# Side-chain edits in a minibinder against a Mycobacteroides HEPN domain

The starting design was a 67-residue minibinder with two helices, for which the calculation found no reliable placement on the target, a HEPN domain-containing protein from Mycobacteroides. All structures and binding effects described here were computed, not measured in a laboratory.

Target sequence: MLDKGYLGRVTGGAADGRYRVAEARQRIDSAEKLLKTDPVGAFEMAYGGVRQAVTALLLQQGLRPKSEGGHIAIVEAARAQFGDRFDFFNAMRRTRNRLEYPDAAGDLTVEGSDAAAAIAYAKQTVTAVDKLIPNLGMWQ

Starting binder sequence: DEEEEEEIEEELDILFPILMQLLIQLAKIFDKIENGEDTEEIREKLKKLIKIFQKVLQAYAEAMESQ

Co-folded model of the target and the binder:
């Protein structure tokens, strides 16, 4: 029960997660290079970096889709504790979703300040993921 | 099912910001421990946050797979 699965997850997941973090950093570097000439592209690459960092955490934890859906009580408790700090991130997610529906090409623009903020957030996210990957395996 | 898809999108909009804030808090706590602020109080907070984080991460992964 608790004997054999844990060794595999600690070793394999951490190594795979570090590779994903390195790729996330490459996306962020590309985003910085695009910032002045293509803010939309810079934003998309920064968001891609965030998603790759999250993927690294999923792989490190060995998480696969198998559990029953979301946990409303947990979500509500976390939301009550962090509520005001969600606004920037929700705006970033909404901006990314609008970019995927280009039929309204004039409705959504990504300014340089929006792209720079997304890059800064992506760097913070990747740094946090890089910190967590080796530590989360030891705290199972 | 359109109603199920709307619930999944709403769940993602809630889960992703929570997940990101938990990430940042956990990283800060690990930094405190590495810098010598390794107290029983901080370790207890870490244990509680890790449990919440793992559940939120699992829910997020499941919602992403449904999309």
């Amino acid at each position: 029960m608790l004997d054999k699965g844990y060794l595999g997850r600690v070793t394999g997941g951490a190594a795979d997660g570090r590779y994903r973090v390195a790729e996330a950093r490459q996306r962020i570097d590309s985003a910085e290079k695009l910032l002045k000439t293509d803010p939309v592209g810079a934003f998309e690459m920064a968001y891609g970096g965030v998603r790759q960092a999250v993927t690294a955490l999923l792989l490190q934890q060995g998480l696969r889709p198998k559990s029953e859906g979301g946990h409303i009580a947990i979500v509500e408790a976390a939301r009550a504790q962090f509520g005001d700090r969600f606004d920037f991130f929700n705006a970033m997610r909404r901006t990314r979703n609008r970019l995927e529906y280009p039929d309204a090409a004039g409705d959504l623009t990504v300014e340089g300040s929006d792209a720079a903020a997304a890059i800064a957030y992506a760097k913070q996210t990747v740094t946090a993921v890089d910190k967590l990957i080796p530590n989360l395996g030891m705290w199972q | 099912d359109e109603e199920e898809e709307e619930e999944i999108e709403e769940e993602l909009d809630i889960l992703f910001p929570i997940l990101m804030q938990l990430l940042i808090q956990l990283a800060k706590i690990f930094d405190k421990i590495e810098n010598g602020e390794d107290t029983e109080e901080i370790r207890e907070k870490l244990k509680k946050l890790i449990k919440i984080f793992q559940k939120v991460l699992q829910a997020y992964a499941e919602a992403m797979e449904s999309q």

Each mutant was made from, and compared with, the best design so far. Edits always refer to the binder.

## 1. F30I and E62N

Together, F30I in the first helix and E62N in the second were predicted to be neutral. The mutant had no dependable pose either, leaving no contacts to compare, and the starting design was retained.

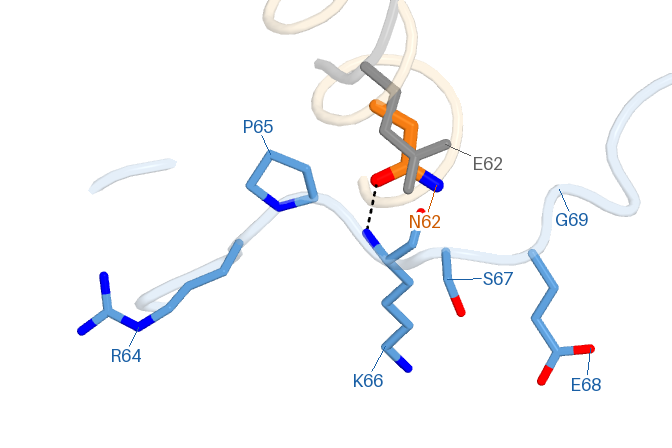
E62N is shown with target residues R64 to G69, with the old side chain gray, the new one orange and the target's residues blue. These views use one predicted model apiece and draw its polar contacts as dashes; the discussion ignores those that don't recur across predictions.

## 2. A27L, F30I and E34D

The calculation disfavored A27L, F30I and E34D, all in the first helix. They enlarged an alanine, removed a ring and shortened an acid, but without a settled pose the loss could not be traced to any contact.

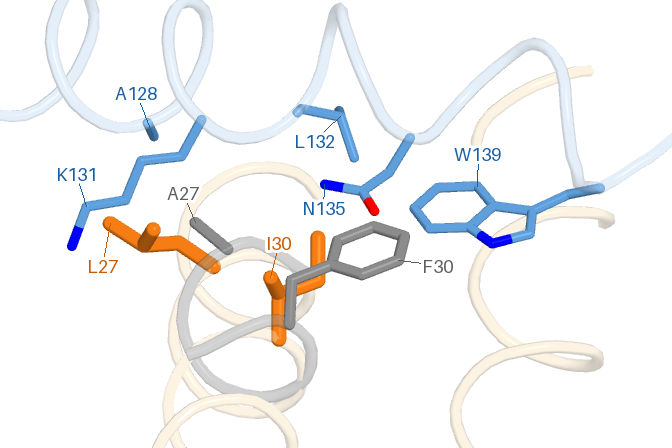
F30I and A27L are shown with target A128, K131, L132 and W139.

## 3. A27F, F30D and E62K

A27F, F30D and E62K were predicted to be harmful and were discarded. Placement remained uncertain, so the added ring, the new acid and the charge reversal could not be judged structurally.

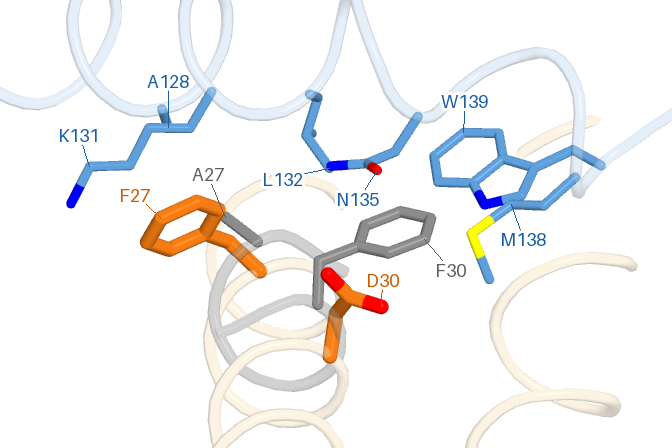
A27F and F30D are shown with target A128, K131, L132 and W139.

## 4. I14E, P17Q and K45R

The combination of I14E, P17Q and K45R was favored and became the best design so far. A credible pose emerged. In the first helix, E14 lay against target V75 and formed a salt bridge with target R79, while Q17 rested on target F89. R45, in the second helix, made no lasting contact.

Proline lacks the backbone amide hydrogen needed for helical hydrogen bonding, so its removal may have regularized the helix, although no edit was tested alone.

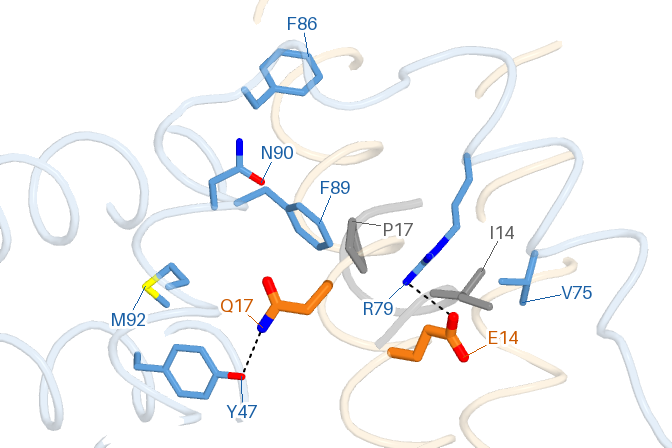
P17Q and I14E are shown with target V75, R79 and F89.

## 5. Q17Y and E62W

Introducing Q17Y and E62W was predicted to be harmful. Position 17 left target F89 for Y47 and R93. Near the end of the second helix, position 62 exchanged packing on target K66 and a hydrogen bond to H71 for contact with P65. Binder I24, I50 and Q54 also lost contacts, suggesting that the bulky rings had shifted the helices.

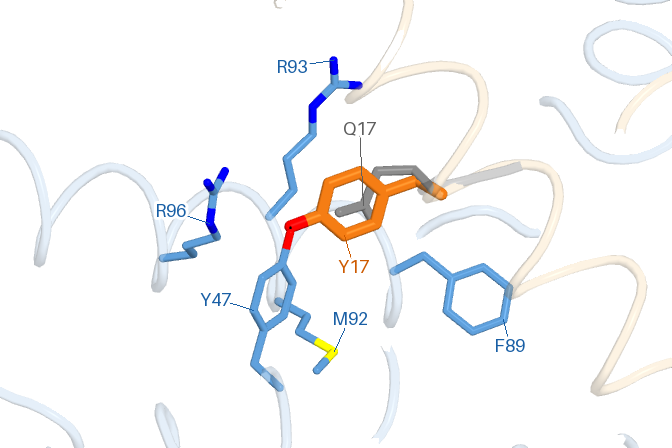
Q17Y is shown with target Y47, F89 and R93.

## 6. F16L and A61T

F16L with A61T was disfavored. Leucine met the same target residues as phenylalanine (Y47, V50, R51 and V54), and position 61 in the second helix remained marginal. Elsewhere some contacts formed, while binder L23 and I24 left target T125 and binder I50 left target L132. The edited positions offered no clear explanation.

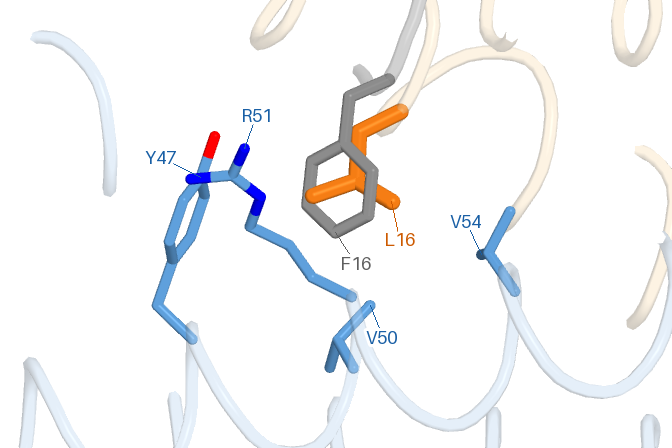
F16L is shown with target Y47, V50, R51 and V54.

## 7. M20I, Q25R and F53L

M20I, Q25R and F53L were predicted to be harmless but brought no gain, and were not kept. In the first helix, position 20 stayed on target V50 and position 25 on target F82. In the second, F53 had covered target L57, L132 and L136, whereas the smaller leucine only grazed L132, a loss the combination apparently tolerated.

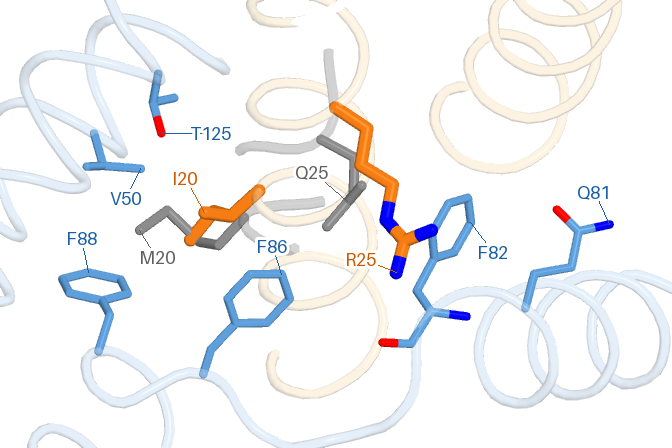
M20I and Q25R are shown with target V50, F82 and F88.

## 8. F16M, L22I and I50M

The calculation favored F16M, L22I and I50M, and all were carried forward. M16 kept the phenylalanine's partners, and I22 stayed on target F82. M50, in the second helix, retained target W139 but released L132. Binder D13, M20 and L23 gained target F89, Y121 and L57, respectively, although Q21 and L23 also lost contacts.

Flexible, unbranched methionine may have fitted position 16 better than phenylalanine or leucine, but the gain belonged to the edits jointly.

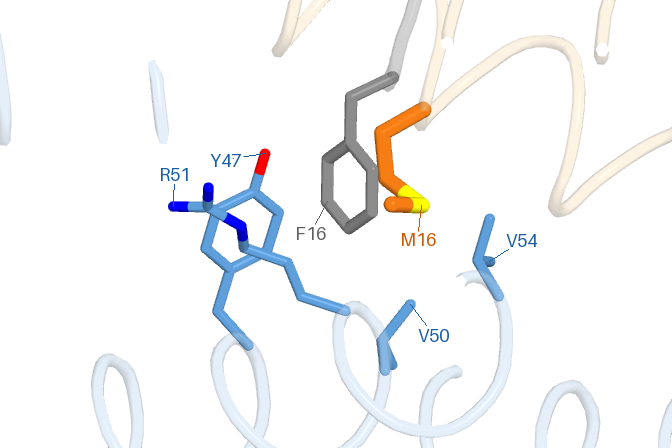
F16M is shown with target Y47, V50, R51 and V54.

## 9. A59R and A61G

No appreciable effect was predicted for A59R and A61G, and the best design so far stood. Both second-helix positions were peripheral before and after: R59 merely brushed target H71 and V75, and G61 target L58. Neighboring binder residues lost contacts with the target's L63–P65 loop, without evident cost overall.

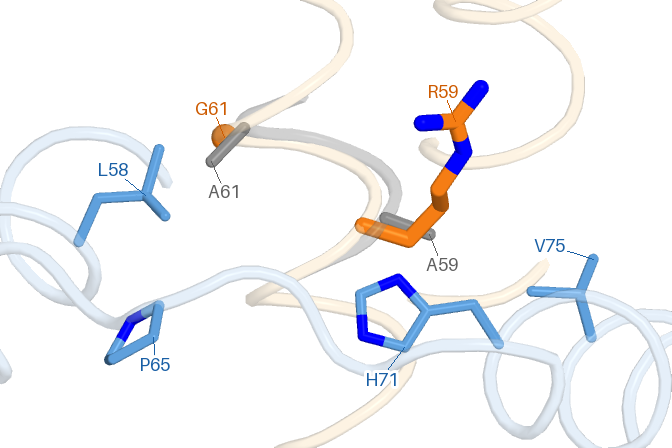
A59R and A61G are shown with target L58, P65, H71 and V75.

## 10. E14A and E62A

E14A and E62A were predicted to be harmless, though not helpful enough to adopt. A14 gave up the salt bridge with target R79, and A62 kept target P65 but lost K66. Binder M20 gained target F89. Neither glutamate therefore seemed essential, perhaps because exposed charges are already well satisfied by water.

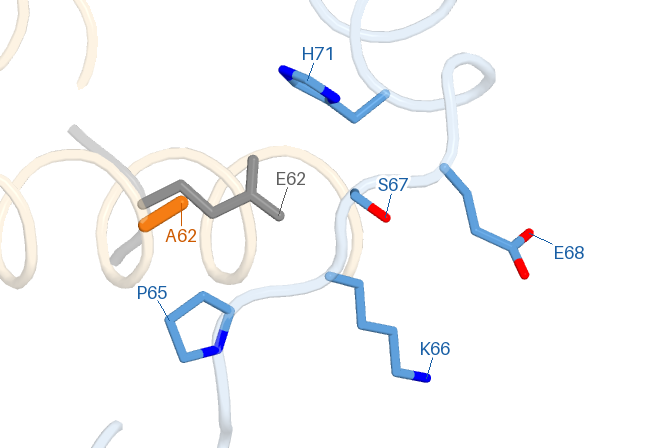
E62A is shown with target P65, K66 and H71.

## 11. L12S, Q17F and E62D

L12S, Q17F and E62D were disfavored as a set. S12 only skimmed target R51. F17 extended from target F89 to Y47, M92 and R93, and D62 hydrogen-bonded to the backbone of target K66. However, binder M16 lost target V54 and binder M20 lost target F88. As with tyrosine, a ring at position 17 may have gained its own contacts at the expense of other packing.

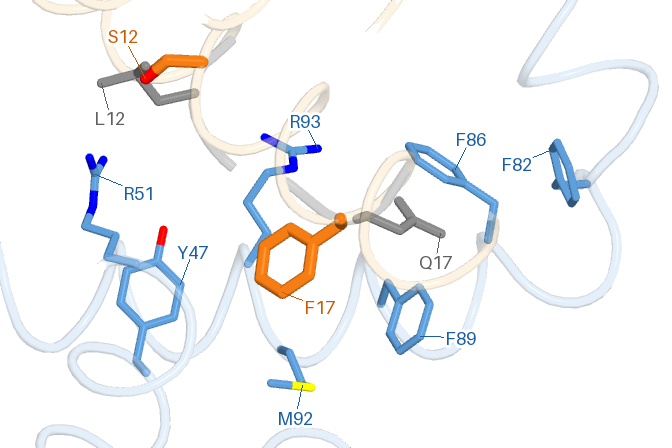
Q17F and L12S are shown with target Y47, R51, F89 and R93.

## 12. L49I and M50F

The second-helix edits L49I and M50F left the prediction essentially unchanged and were not adopted. I49 stayed on target F82. F50 added target L132 and L136 to its contact with W139, while binder F30 lost W139. The new ring may simply have redistributed packing within this hydrophobic patch.

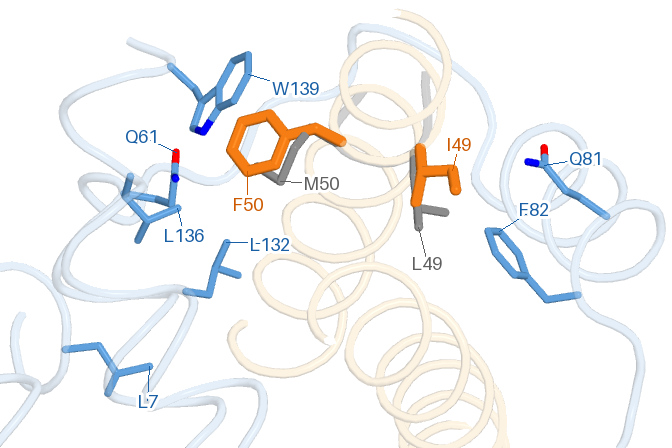
M50F and L49I are shown with target F82, L132, L136 and W139.

## 13. E14W and I22F

E14W and I22F were predicted to be severely harmful. The binder no longer had a reliable pose, where previously E14 had paired with target R79 and I22 had rested on target F82. Since alanine had been tolerated at position 14, excess bulk at one or both sites was a likelier cause than the missing salt bridge.

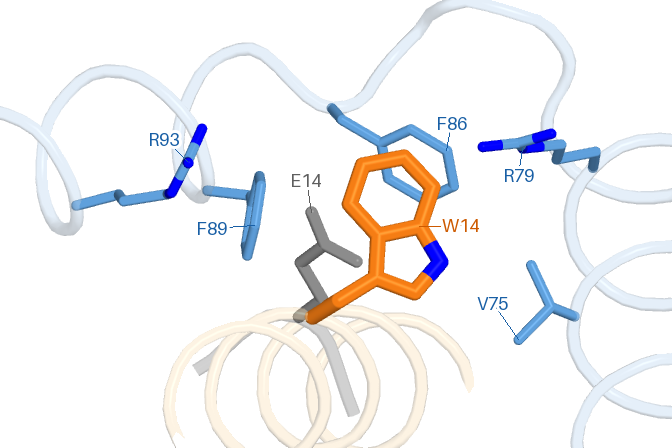
E14W is shown with target V75, R79 and F86.

## 14. D1S and L23V

D1S with L23V was predicted to be helpful, giving a new best design so far. The N-terminal residue had no persistent target contact in either form. In the first helix, V23 kept target V129 and traded L57 for L132. Binder I24, K47 and L57 gained target T125, W139 and Q61, respectively. The shorter valine plausibly let the helices settle more closely, though a contribution from D1S could not be excluded.

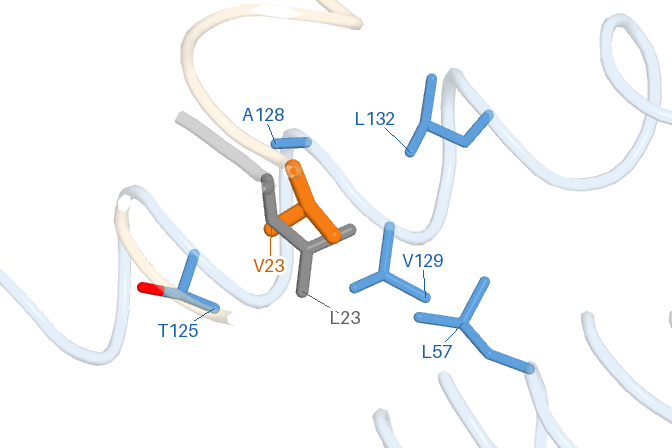
L23V is shown with target L57, V129 and L132.

## 15. Q21A and E62N

Q21A and E62N were favored by the calculation and carried forward. In the first helix, A21 still packed against target F82, without the glutamine's hydrogen bond to that backbone or its contact with R85. N62 replaced packing on target P65 and K66 with a hydrogen bond to the K66 backbone. Binder R43 took over from K47 on target W139.

Alanine's helical preference may have helped. The new hydrogen bond was not a sufficient explanation, since D62 had formed one in a disfavored mutant.

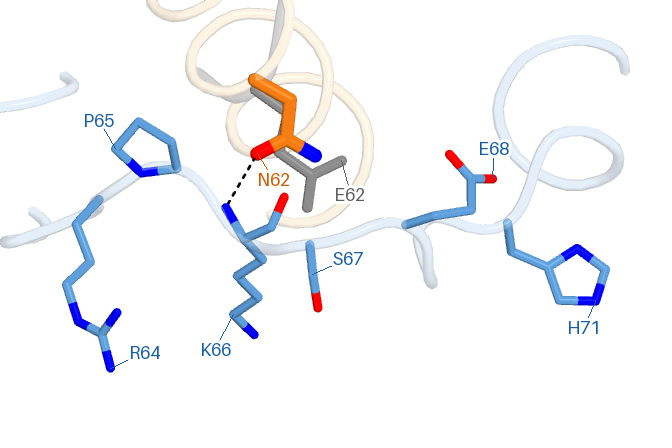
E62N is shown with target P65, K66 and H71.

## 16. M16W, E34W and Q58E

The calculation strongly disfavored M16W, E34W and Q58E, and no trustworthy pose remained. M16 had been surrounded by target Y47, V50, R51, V54 and F89, a site probably too tight for tryptophan. E34, in the first helix, had formed a salt bridge with target K131, and Q58, in the second, had hydrogen-bonded to the backbone of target R64. Any of the edits could have contributed.

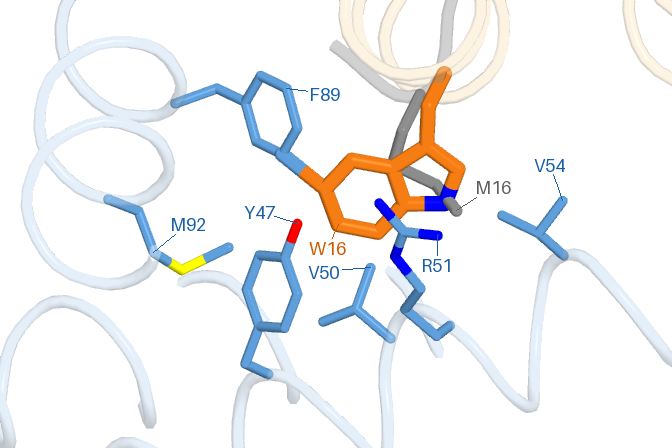
M16W is shown with target Y47, V50, R51, V54 and F89.

## 17. K28E and I52L

K28E and I52L were predicted to be harmful. Position 28, in the first helix, stayed clear of the target, while L52, in the second, sat more firmly on target A78 than isoleucine had. The binder's N-terminal region gained contacts, but I24, R43 and L49 lost target T125, W139 and F82, respectively. These losses may have outweighed the gains.

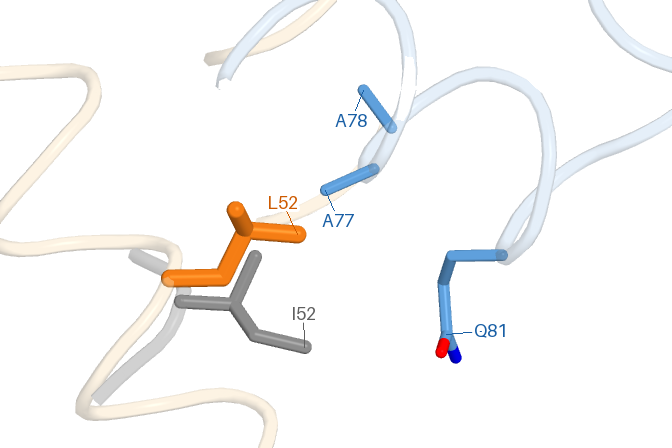
I52L is shown with target A77, A78 and Q81.

## The final design and the target's preferences

The best design overall was mutant 15, which carried D1S, I14E, F16M, P17Q, Q21A, L22I, L23V, K45R, I50M and E62N. It was predicted to bind far better than the starting design, with a confidently modelled interface.

Final binder sequence: SEEEEEEIEEELDELMQILMAIVIQLAKIFDKIENGEDTEEIRERLKKLMKIFQKVLQAYANAMESQ

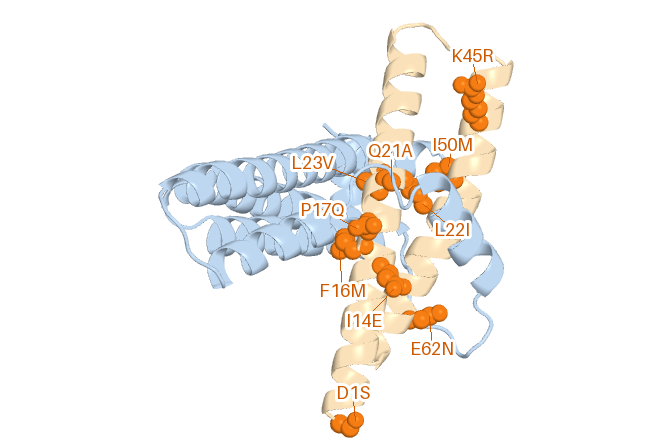
The whole final complex is shown with the target pale blue, the binder pale orange and the side chains that differ from the start as orange spheres.

The predictions favored a hydrophobic core of mostly moderate-sized side chains. In the first helix, this meant flexible M16 against target Y47, V50, R51, V54 and F89, with M20 beside it on V50 and F88. It also meant compact A21 and I22 on target F82, V23 on target V129 and L132, and I24 on target Y121 and T125. Larger nonpolar groups suited the target's L132, L136 and W139 patch, covered by binder F30, M50 and F53.

Around this core, the favored design placed polar residues. Binder Q17 and N62 hydrogen-bonded to the target backbone at F88 and K66, and Q58 did so at R64. Binder D31 and E34 paired with target K131, and E14 with target R79, although that last pairing appeared dispensable.

The predictions argued against proline at position 17 and against added aromatic bulk at 14, 17, 22 and 62 or tryptophan at 16, with the caveat that each was tested alongside other edits. They favored side chains that left both helices well seated over those that merely added contacts of their own.